Designing a minibinder against an IS200-like transposase domain

A phenylalanine sits in the middle of this site, on a target strand that a binder can pair with through its backbone, with a helix close by. The target is a bacterial transposase IS200-like domain-containing protein, and the design is a 63-residue minibinder. All structures and binding effects described here are predicted by computer, and none is measured.

Target sequence: MKQTFKKQSNCIYHCTYHLILCTKYRRKIFNDGVFAYMEATLKALPAHYPEVEIVEINHDEDHIHLLLWIPPKMAIGKVVNILKSNTARHLKKKFSFLKEVYWGTDGIWSDSYFVSTVGVNEDIIRRYIEHQGREDAGQHQLKLV

Starting design: MKFIKVKVKDIKVGDTIQFMGELFKVLKKESKNDFQLEYLENPGSIAFMFLSDDKLIKVLIEN

This is the structural model for those sequences.
């Protein structure tokens, strides 16, 4: 438990956020080993970005749900891009099957993100994941044509 | 309620959009694709989304 509130500008509560990231094409890549390594990668993030804190990590086979502390002055999209690029690079380097699954693709995540200052219910998460699966399929189809 | 479908690039600050079964007021655009939104039925609660160029989004024109 923190002994003092973090203060940055006028934010004394902490700017906590719920982040949902969906795997590209909703592929079910998160077995226990892959997720454990991804979690370790995320825990190493403060060495480079000490003002960003990962409070909680949850997952299913095709998405993660993060509870993050982000200072008010950092752009949310920038933080998300840092998270996506770092996890994708480390995972593809560690797990060769991900290079095959995502051959010709620079990452492992769908192109979008969803961040909320309030907790999201499972219905919203499900709708988001389904929506991303449809968008990814459409993008793949356009590239093949 | 009446909506029109609008390209992501044409969504303006102040618009009310429908996405994922929720209504959001557009507070700010950090880029043509990065949005800061307020939950319409829960003022003060904020969402941030990246919306891809190819998407058509329902924008409220009449409540």
């Amino acid at each position: 438990m923190k002994q003092t509130f973090k203060k940055q500008s006028n934010c004394i509560y902490h700017c906590t956020y719920h982040l949902i990231l969906c795997t590209k094409y909703r592929r079910k890549i998160f077995n226990d080993g892959v997720f454990a390594y991804m979690e370790a990668t995320l825990k190493a993030l403060p060495a480079h970005y000490p003002e960003v804190e990962i409070v909680e990590i949850n997952h299913d086979e095709d998405h993660i749900h993060l509870l993050l502390w982000i200072p008010p002055k950092m752009a949310i999209g920038k933080v998300v891009n840092i998270l996506k690029s770092n996890t994708a690079r480390h995972l593809k380097k560690k797990f060769s099957f991900l290079k095959e699954v995502y051959w010709g693709t620079d990452g492992i995540w769908s192109d979008s993100y969803f961040v909320s200052t309030v907790g999201v219910n499972e219905d919203i998460i499900r709708r988001y994941i389904e929506h991303q699966g449809r968008e990814d399929a459409g993008q793949h189809q356009l590239k093949l044509v | 309620m009446k909506f029109i479908k609008v390209k992501v690039k044409d969504i303006k600050v102040g618009d009310t959009i429908q996405f994922m079964g929720e209504l959001f007021k557009v507070l700010k655009k950090e880029s043509k694709n990065d949005f800061q939104l307020e939950y319409l039925e829960n003022p003060g609660s904020i969402a941030f989304m990246f919306l891809s160029d190819d998407k058509l989004i329902k924008v409220l024109i009449e409540n």

That phenylalanine is target Phe114. The binder's fifth strand runs beside the strand carrying it, while binder residues 19 to 22 meet the target helix bearing Ile124, Arg127, Tyr128 and His131. Each mutant is made from and compared with the running best, initially the starting design.

Problem: What does Met20Val do in the binder loop facing the helix?

Solution: It scores above the starting design and becomes the running best. Methionine lies against target Phe114 and Tyr128, and its backbone hydrogen bonds to Arg127. Valine gives up Phe114 and that bond, nestling against Ile124, Arg127 and Tyr128. Binder Phe19 now reaches target Tyr128, and binder Phe24 reaches Phe114. Binder Lys55 loses its hydrogen bond to target His131, and its salt bridge with Glu135 becomes simple contact. A compact, branched side chain probably lets the neighboring rings settle closer.

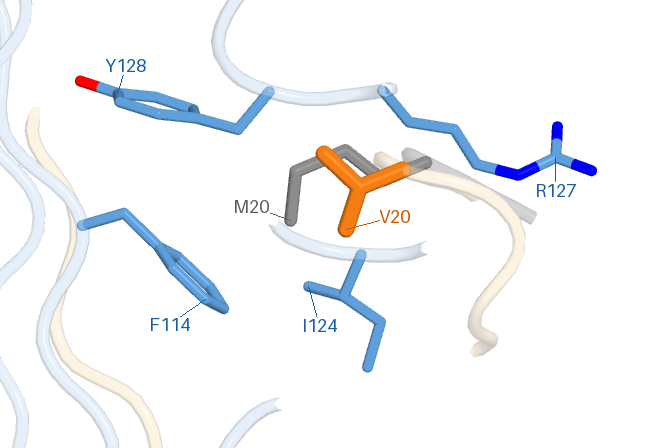
Met20Val, with the old side chain gray, the new one orange, and target Phe114, Ile124, Arg127 and Tyr128 blue. In every panel, a dashed line is a polar contact in that particular model; the text counts only contacts that most of the models share.

Problem: How does Phe48His fare on the binder's fifth strand?

Solution: This mutant scores far below the running best. Phenylalanine rests against target Tyr17, Ile76 and Val115 and pairs its backbone with Val115. Histidine keeps all but Tyr17, while binder Phe24 loses target Phe114. A smaller, polar ring seems poorly suited to this hydrophobic patch.

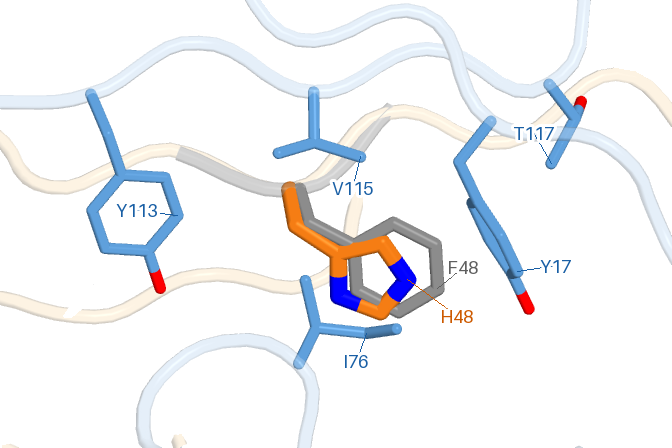
Phe48His beside target Tyr17, Ile76 and Val115.

Problem: What follows from Ser45Asp, earlier on the same strand?

Solution: The swap scores below the running best. Both side chains touch target Val118, so the contacts leave the drop unexplained. Holding a charge beside a nonpolar residue may be the cost.

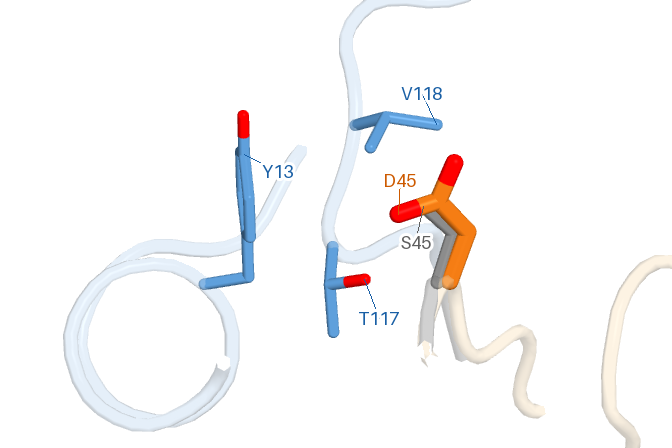
Ser45Asp near target Tyr13, Thr117 and Val118.

Problem: Where does Phe24Leu, on the binder's third strand, land?

Solution: It scores below the running best. Phenylalanine leans on target Phe114, whereas leucine finds no lasting contact. Binder Ala47 moves against Phe114, but its methyl group is apparently a poor substitute for an aromatic partner.

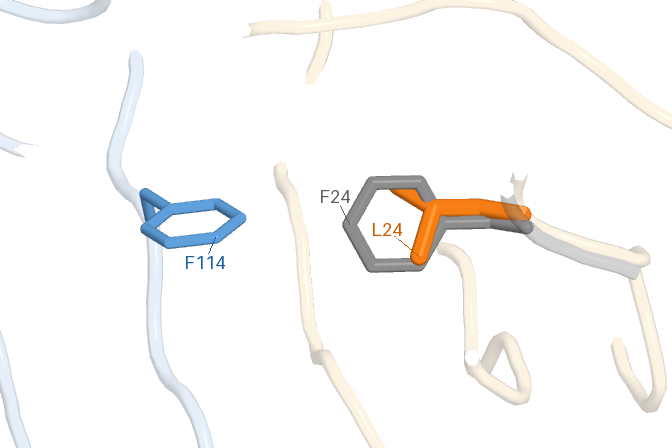
Phe24Leu with target Phe114.

Problem: What is the effect of Ala47Gly on the fifth strand?

Solution: The glycine mutant scores below the running best. Either residue only grazes target Phe114, Val115 and Ser116, yet the binder now sits differently. Glycine's flexibility may loosen the strand that aligns the partners.

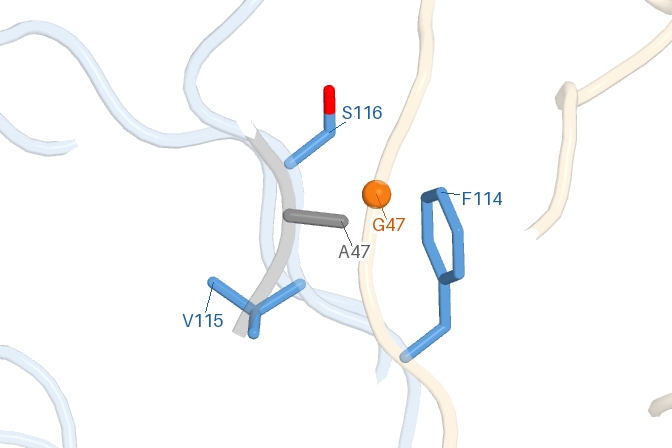
Ala47Gly alongside target Phe114, Val115 and Ser116.

Problem: How does the binder respond to Phe48Met?

Solution: It scores far below the running best. Methionine reaches target Tyr17, Ile76 and Val115 just as phenylalanine does and keeps the backbone bond, so the contacts offer no explanation. A flexible chain plausibly fills the space less well than a broad, rigid ring.

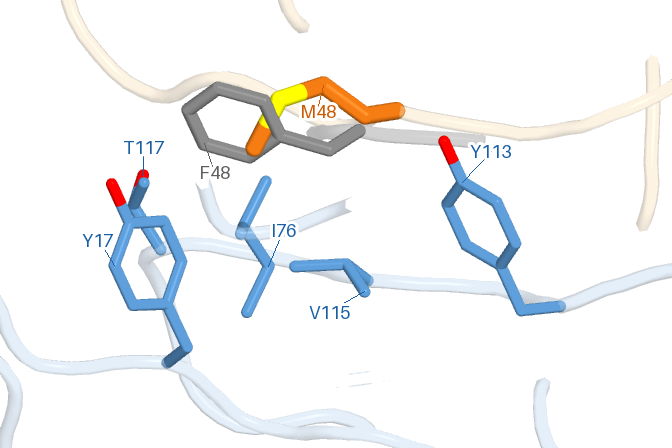
Phe48Met among target Tyr17, Ile76 and Val115.

Problem: What happens with Tyr39Ser on the binder's fourth strand?

Solution: This swap scores far below the running best. Tyrosine hydrogen bonds to target Ser116 and lies against Val118. With serine, the binder cannot be placed reliably, so its contacts are unknown. Serine keeps a hydroxyl but presumably lacks the reach and surface that the ring provides.

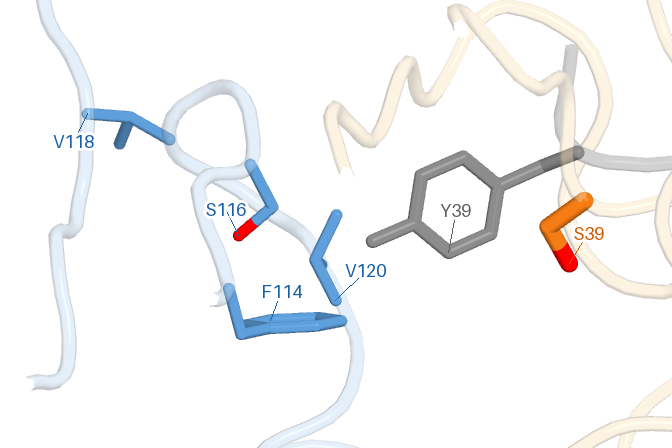
Tyr39Ser with target Phe114, Ser116, Val118 and Val120.

Problem: What comes of Ile46Gln on the fifth strand?

Solution: It scores about level with the running best and is not carried forward. Both residues hydrogen bond to target Thr117 through their backbone, which may be why such different side chains serve similarly.

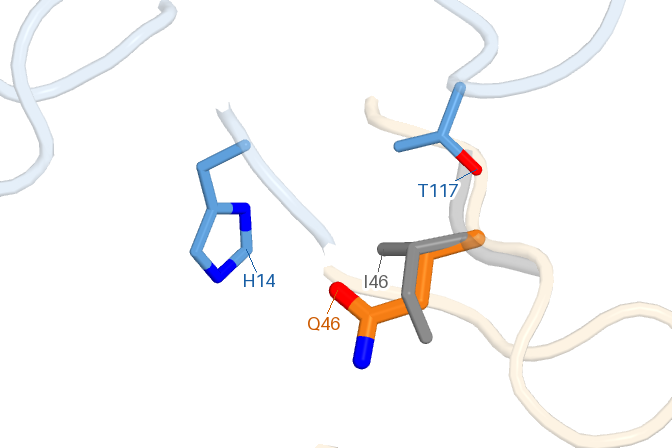
Ile46Gln near target His14 and Thr117.

Problem: How does the binder swap Phe48Val compare?

Solution: Valine scores far below the running best. It retains target Ile76 and the backbone bond to Val115, but no longer presses against Tyr17 or Val115. Although valine generally suits strands, it looks too short to span this patch.

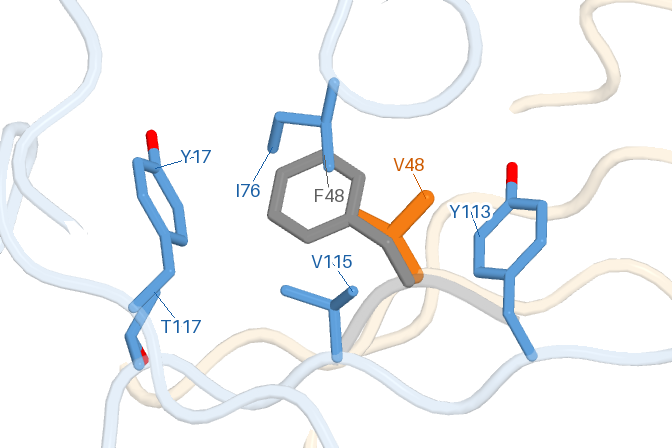
Phe48Val facing target Tyr17, Ile76 and Val115.

Problem: What does Phe48Ala do at the same position?

Solution: The mutant scores far below the running best. Of phenylalanine's interactions, only the Ile76 contact and Val115 backbone bond survive. Binder Tyr39 settles against target Ser116, and binder Lys55 forms a salt bridge with target Glu135, but these gains apparently cannot replace the ring.

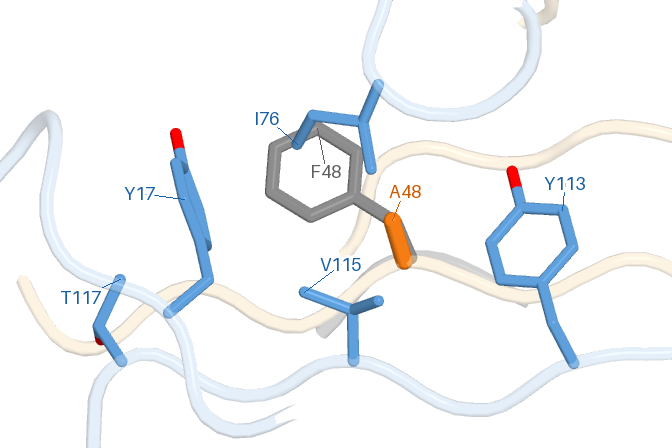
Phe48Ala with target Tyr17, Ile76 and Val115.

Problem: Where does Phe48Leu place the design?

Solution: It scores below the running best, by less than the earlier swaps here. Leucine preserves the backbone bond and the contacts with target Tyr17, Ile76 and Val115, though binder Phe24 loses target Phe114. Bulky, nonpolar and less flexible than methionine, it may imitate the ring in part.

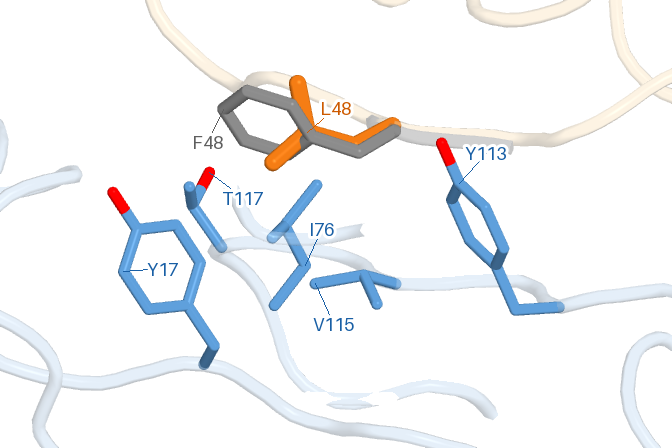
Phe48Leu next to target Tyr17, Ile76 and Val115.

Problem: How does Met49Ser fare, one step along the binder strand?

Solution: It scores roughly even with the running best, and Met49 stays. Methionine covers target Phe114, while serine instead hydrogen bonds to the backbone of Tyr113. Binder Phe19, Val20 and Ala47 close in on Phe114, and binder Phe50 loses the backbone bond it has with Tyr113 in the running best. The gains and losses seem to cancel.

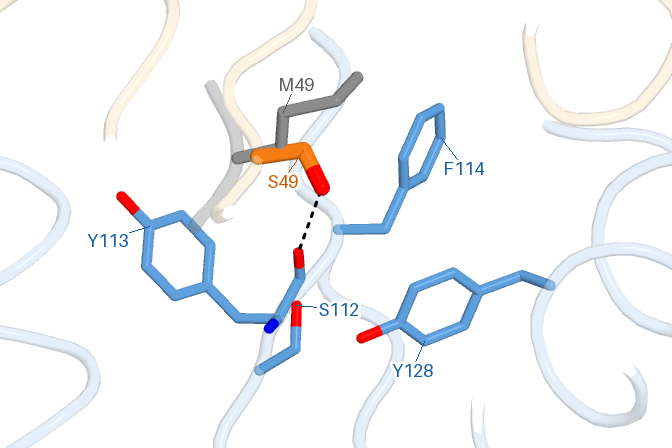
Met49Ser among target Ser112, Tyr113, Phe114 and Tyr128.

Problem: What is the result of the binder swap Ile46Ser?

Solution: Serine scores below the running best. Backbone bonding to target Thr117 persists, binder Tyr39 gains contact with target Ser116, and binder Lys55 touches and hydrogen bonds to target His131. None of this accounts for the drop. Since glutamine is tolerated, polarity is an unlikely cause, and a larger side chain may simply support the strand better.

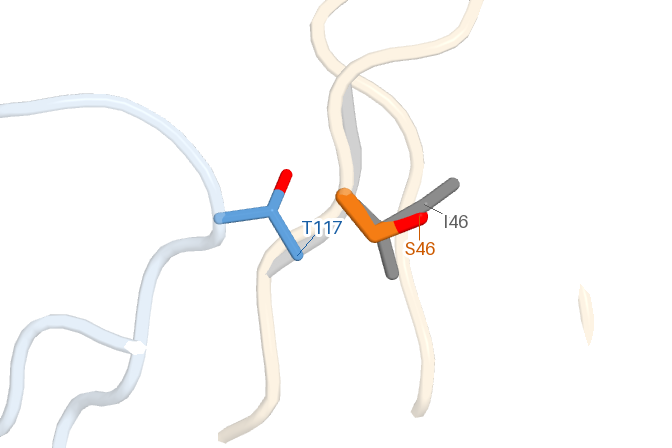
Ile46Ser beside target Thr117.

Problem: What does Phe48Thr do to the binder?

Solution: It scores far below the running best, and no trustworthy arrangement of the complex emerges. Threonine is short and partly polar, so it probably cannot cover target Tyr17, Ile76 and Val115 as phenylalanine does.

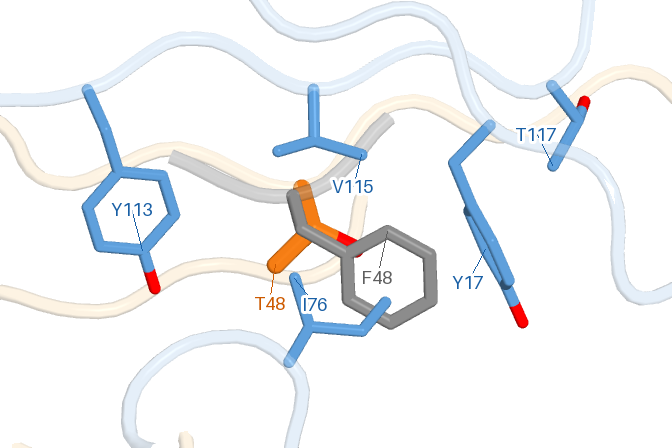
Phe48Thr with target Tyr17, Ile76 and Val115.

Problem: How does Val20His play out in the binder loop?

Solution: This mutant scores far below the running best. Valine fits against target Ile124, Arg127 and Tyr128, but with histidine the binder's position is too uncertain to assign contacts. A rigid, polar ring may fit badly in a spot that accepts methionine and prefers valine.

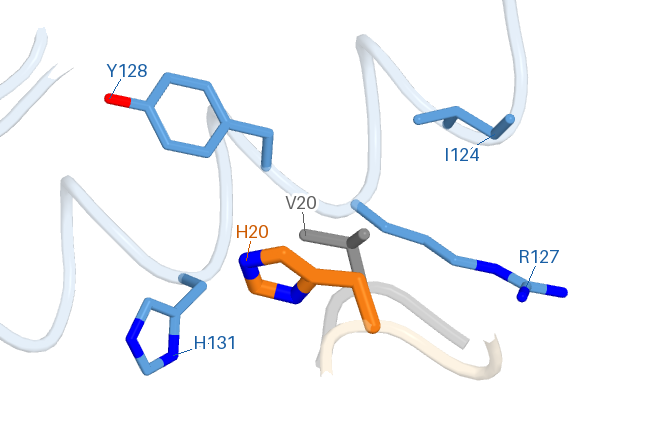
Val20His with target Ile124, Arg127, Tyr128 and His131.

Problem: What follows from Phe50His on the fifth strand?

Solution: It scores above the running best and takes its place, carrying Val20 with it. Like phenylalanine, histidine lies against target Ser112 and Tyr113 and pairs with the Tyr113 backbone. Its own backbone adds a hydrogen bond to Ser112, and binder Tyr39 gains contact with target Ser116. A smaller, more polar ring may sit more comfortably by Ser112 and let the backbone approach.

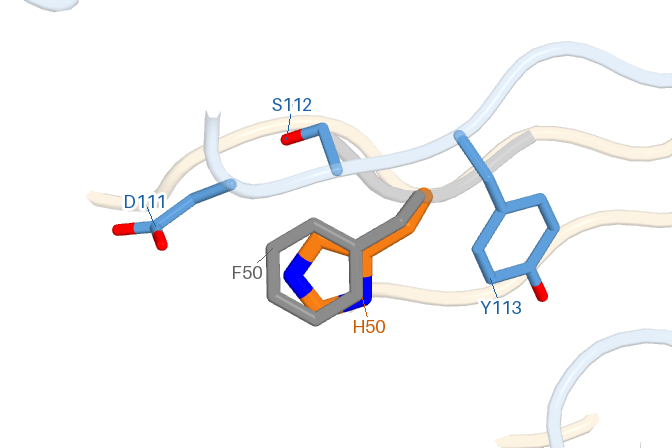
Phe50His beside target Asp111, Ser112 and Tyr113.

Problem: How does Phe48Ala fare with binder His50 in place?

Solution: It scores below the new running best. Alanine again keeps target Ile76 and the Val115 backbone bond while losing side-chain contact with Tyr17 and Val115. Binder Val20 trades its contact with target Ile124 for a backbone hydrogen bond to Arg127, and binder His50 loses its bond to target Ser112. The ring at position 48 appears to matter in this setting too.

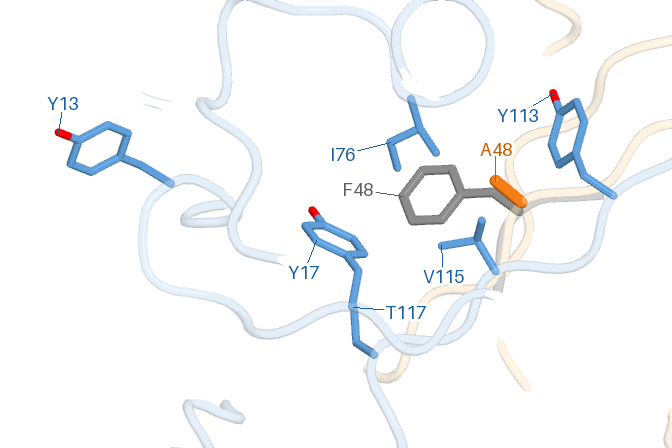
Phe48Ala near target Tyr13, Tyr17, Ile76 and Val115.

The best design overall carries Met20Val and Phe50His. It scores far above the starting design, and its interface is predicted with confidence.

Final design: MKFIKVKVKDIKVGDTIQFVGELFKVLKKESKNDFQLEYLENPGSIAFMHLSDDKLIKVLIEN

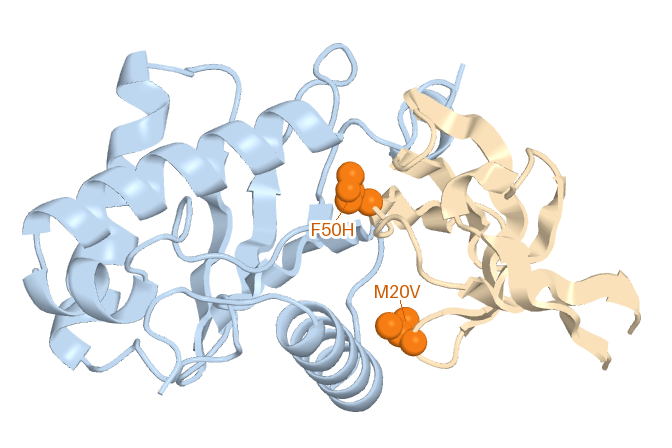
The final complex, with the target pale blue, the binder pale orange, and the side chains changed by Met20Val and Phe50His as orange spheres.

The predictions favor a binder strand that pairs with the target's, joining the backbones of binder positions 46, 48 and 50 to target Thr117, Val115 and Tyr113. Position 48 wants a large hydrophobic ring over target Tyr17, Ile76 and Val115, and every replacement tried scores below phenylalanine. At position 50, beside target Ser112, histidine is preferred to phenylalanine.

Around that strand, predicted binding is best with a compact, nonpolar valine at binder position 20 against the helix, phenylalanine at 24 against target Phe114, and tyrosine at 39 reaching target Ser116 and Val118. There is some freedom at binder positions 46 and 49, which accept glutamine and serine respectively. The predictions argue against shrinking the rings at 24, 39 and 48, and against histidine at 20, aspartate at 45, serine at 46 and glycine at 47.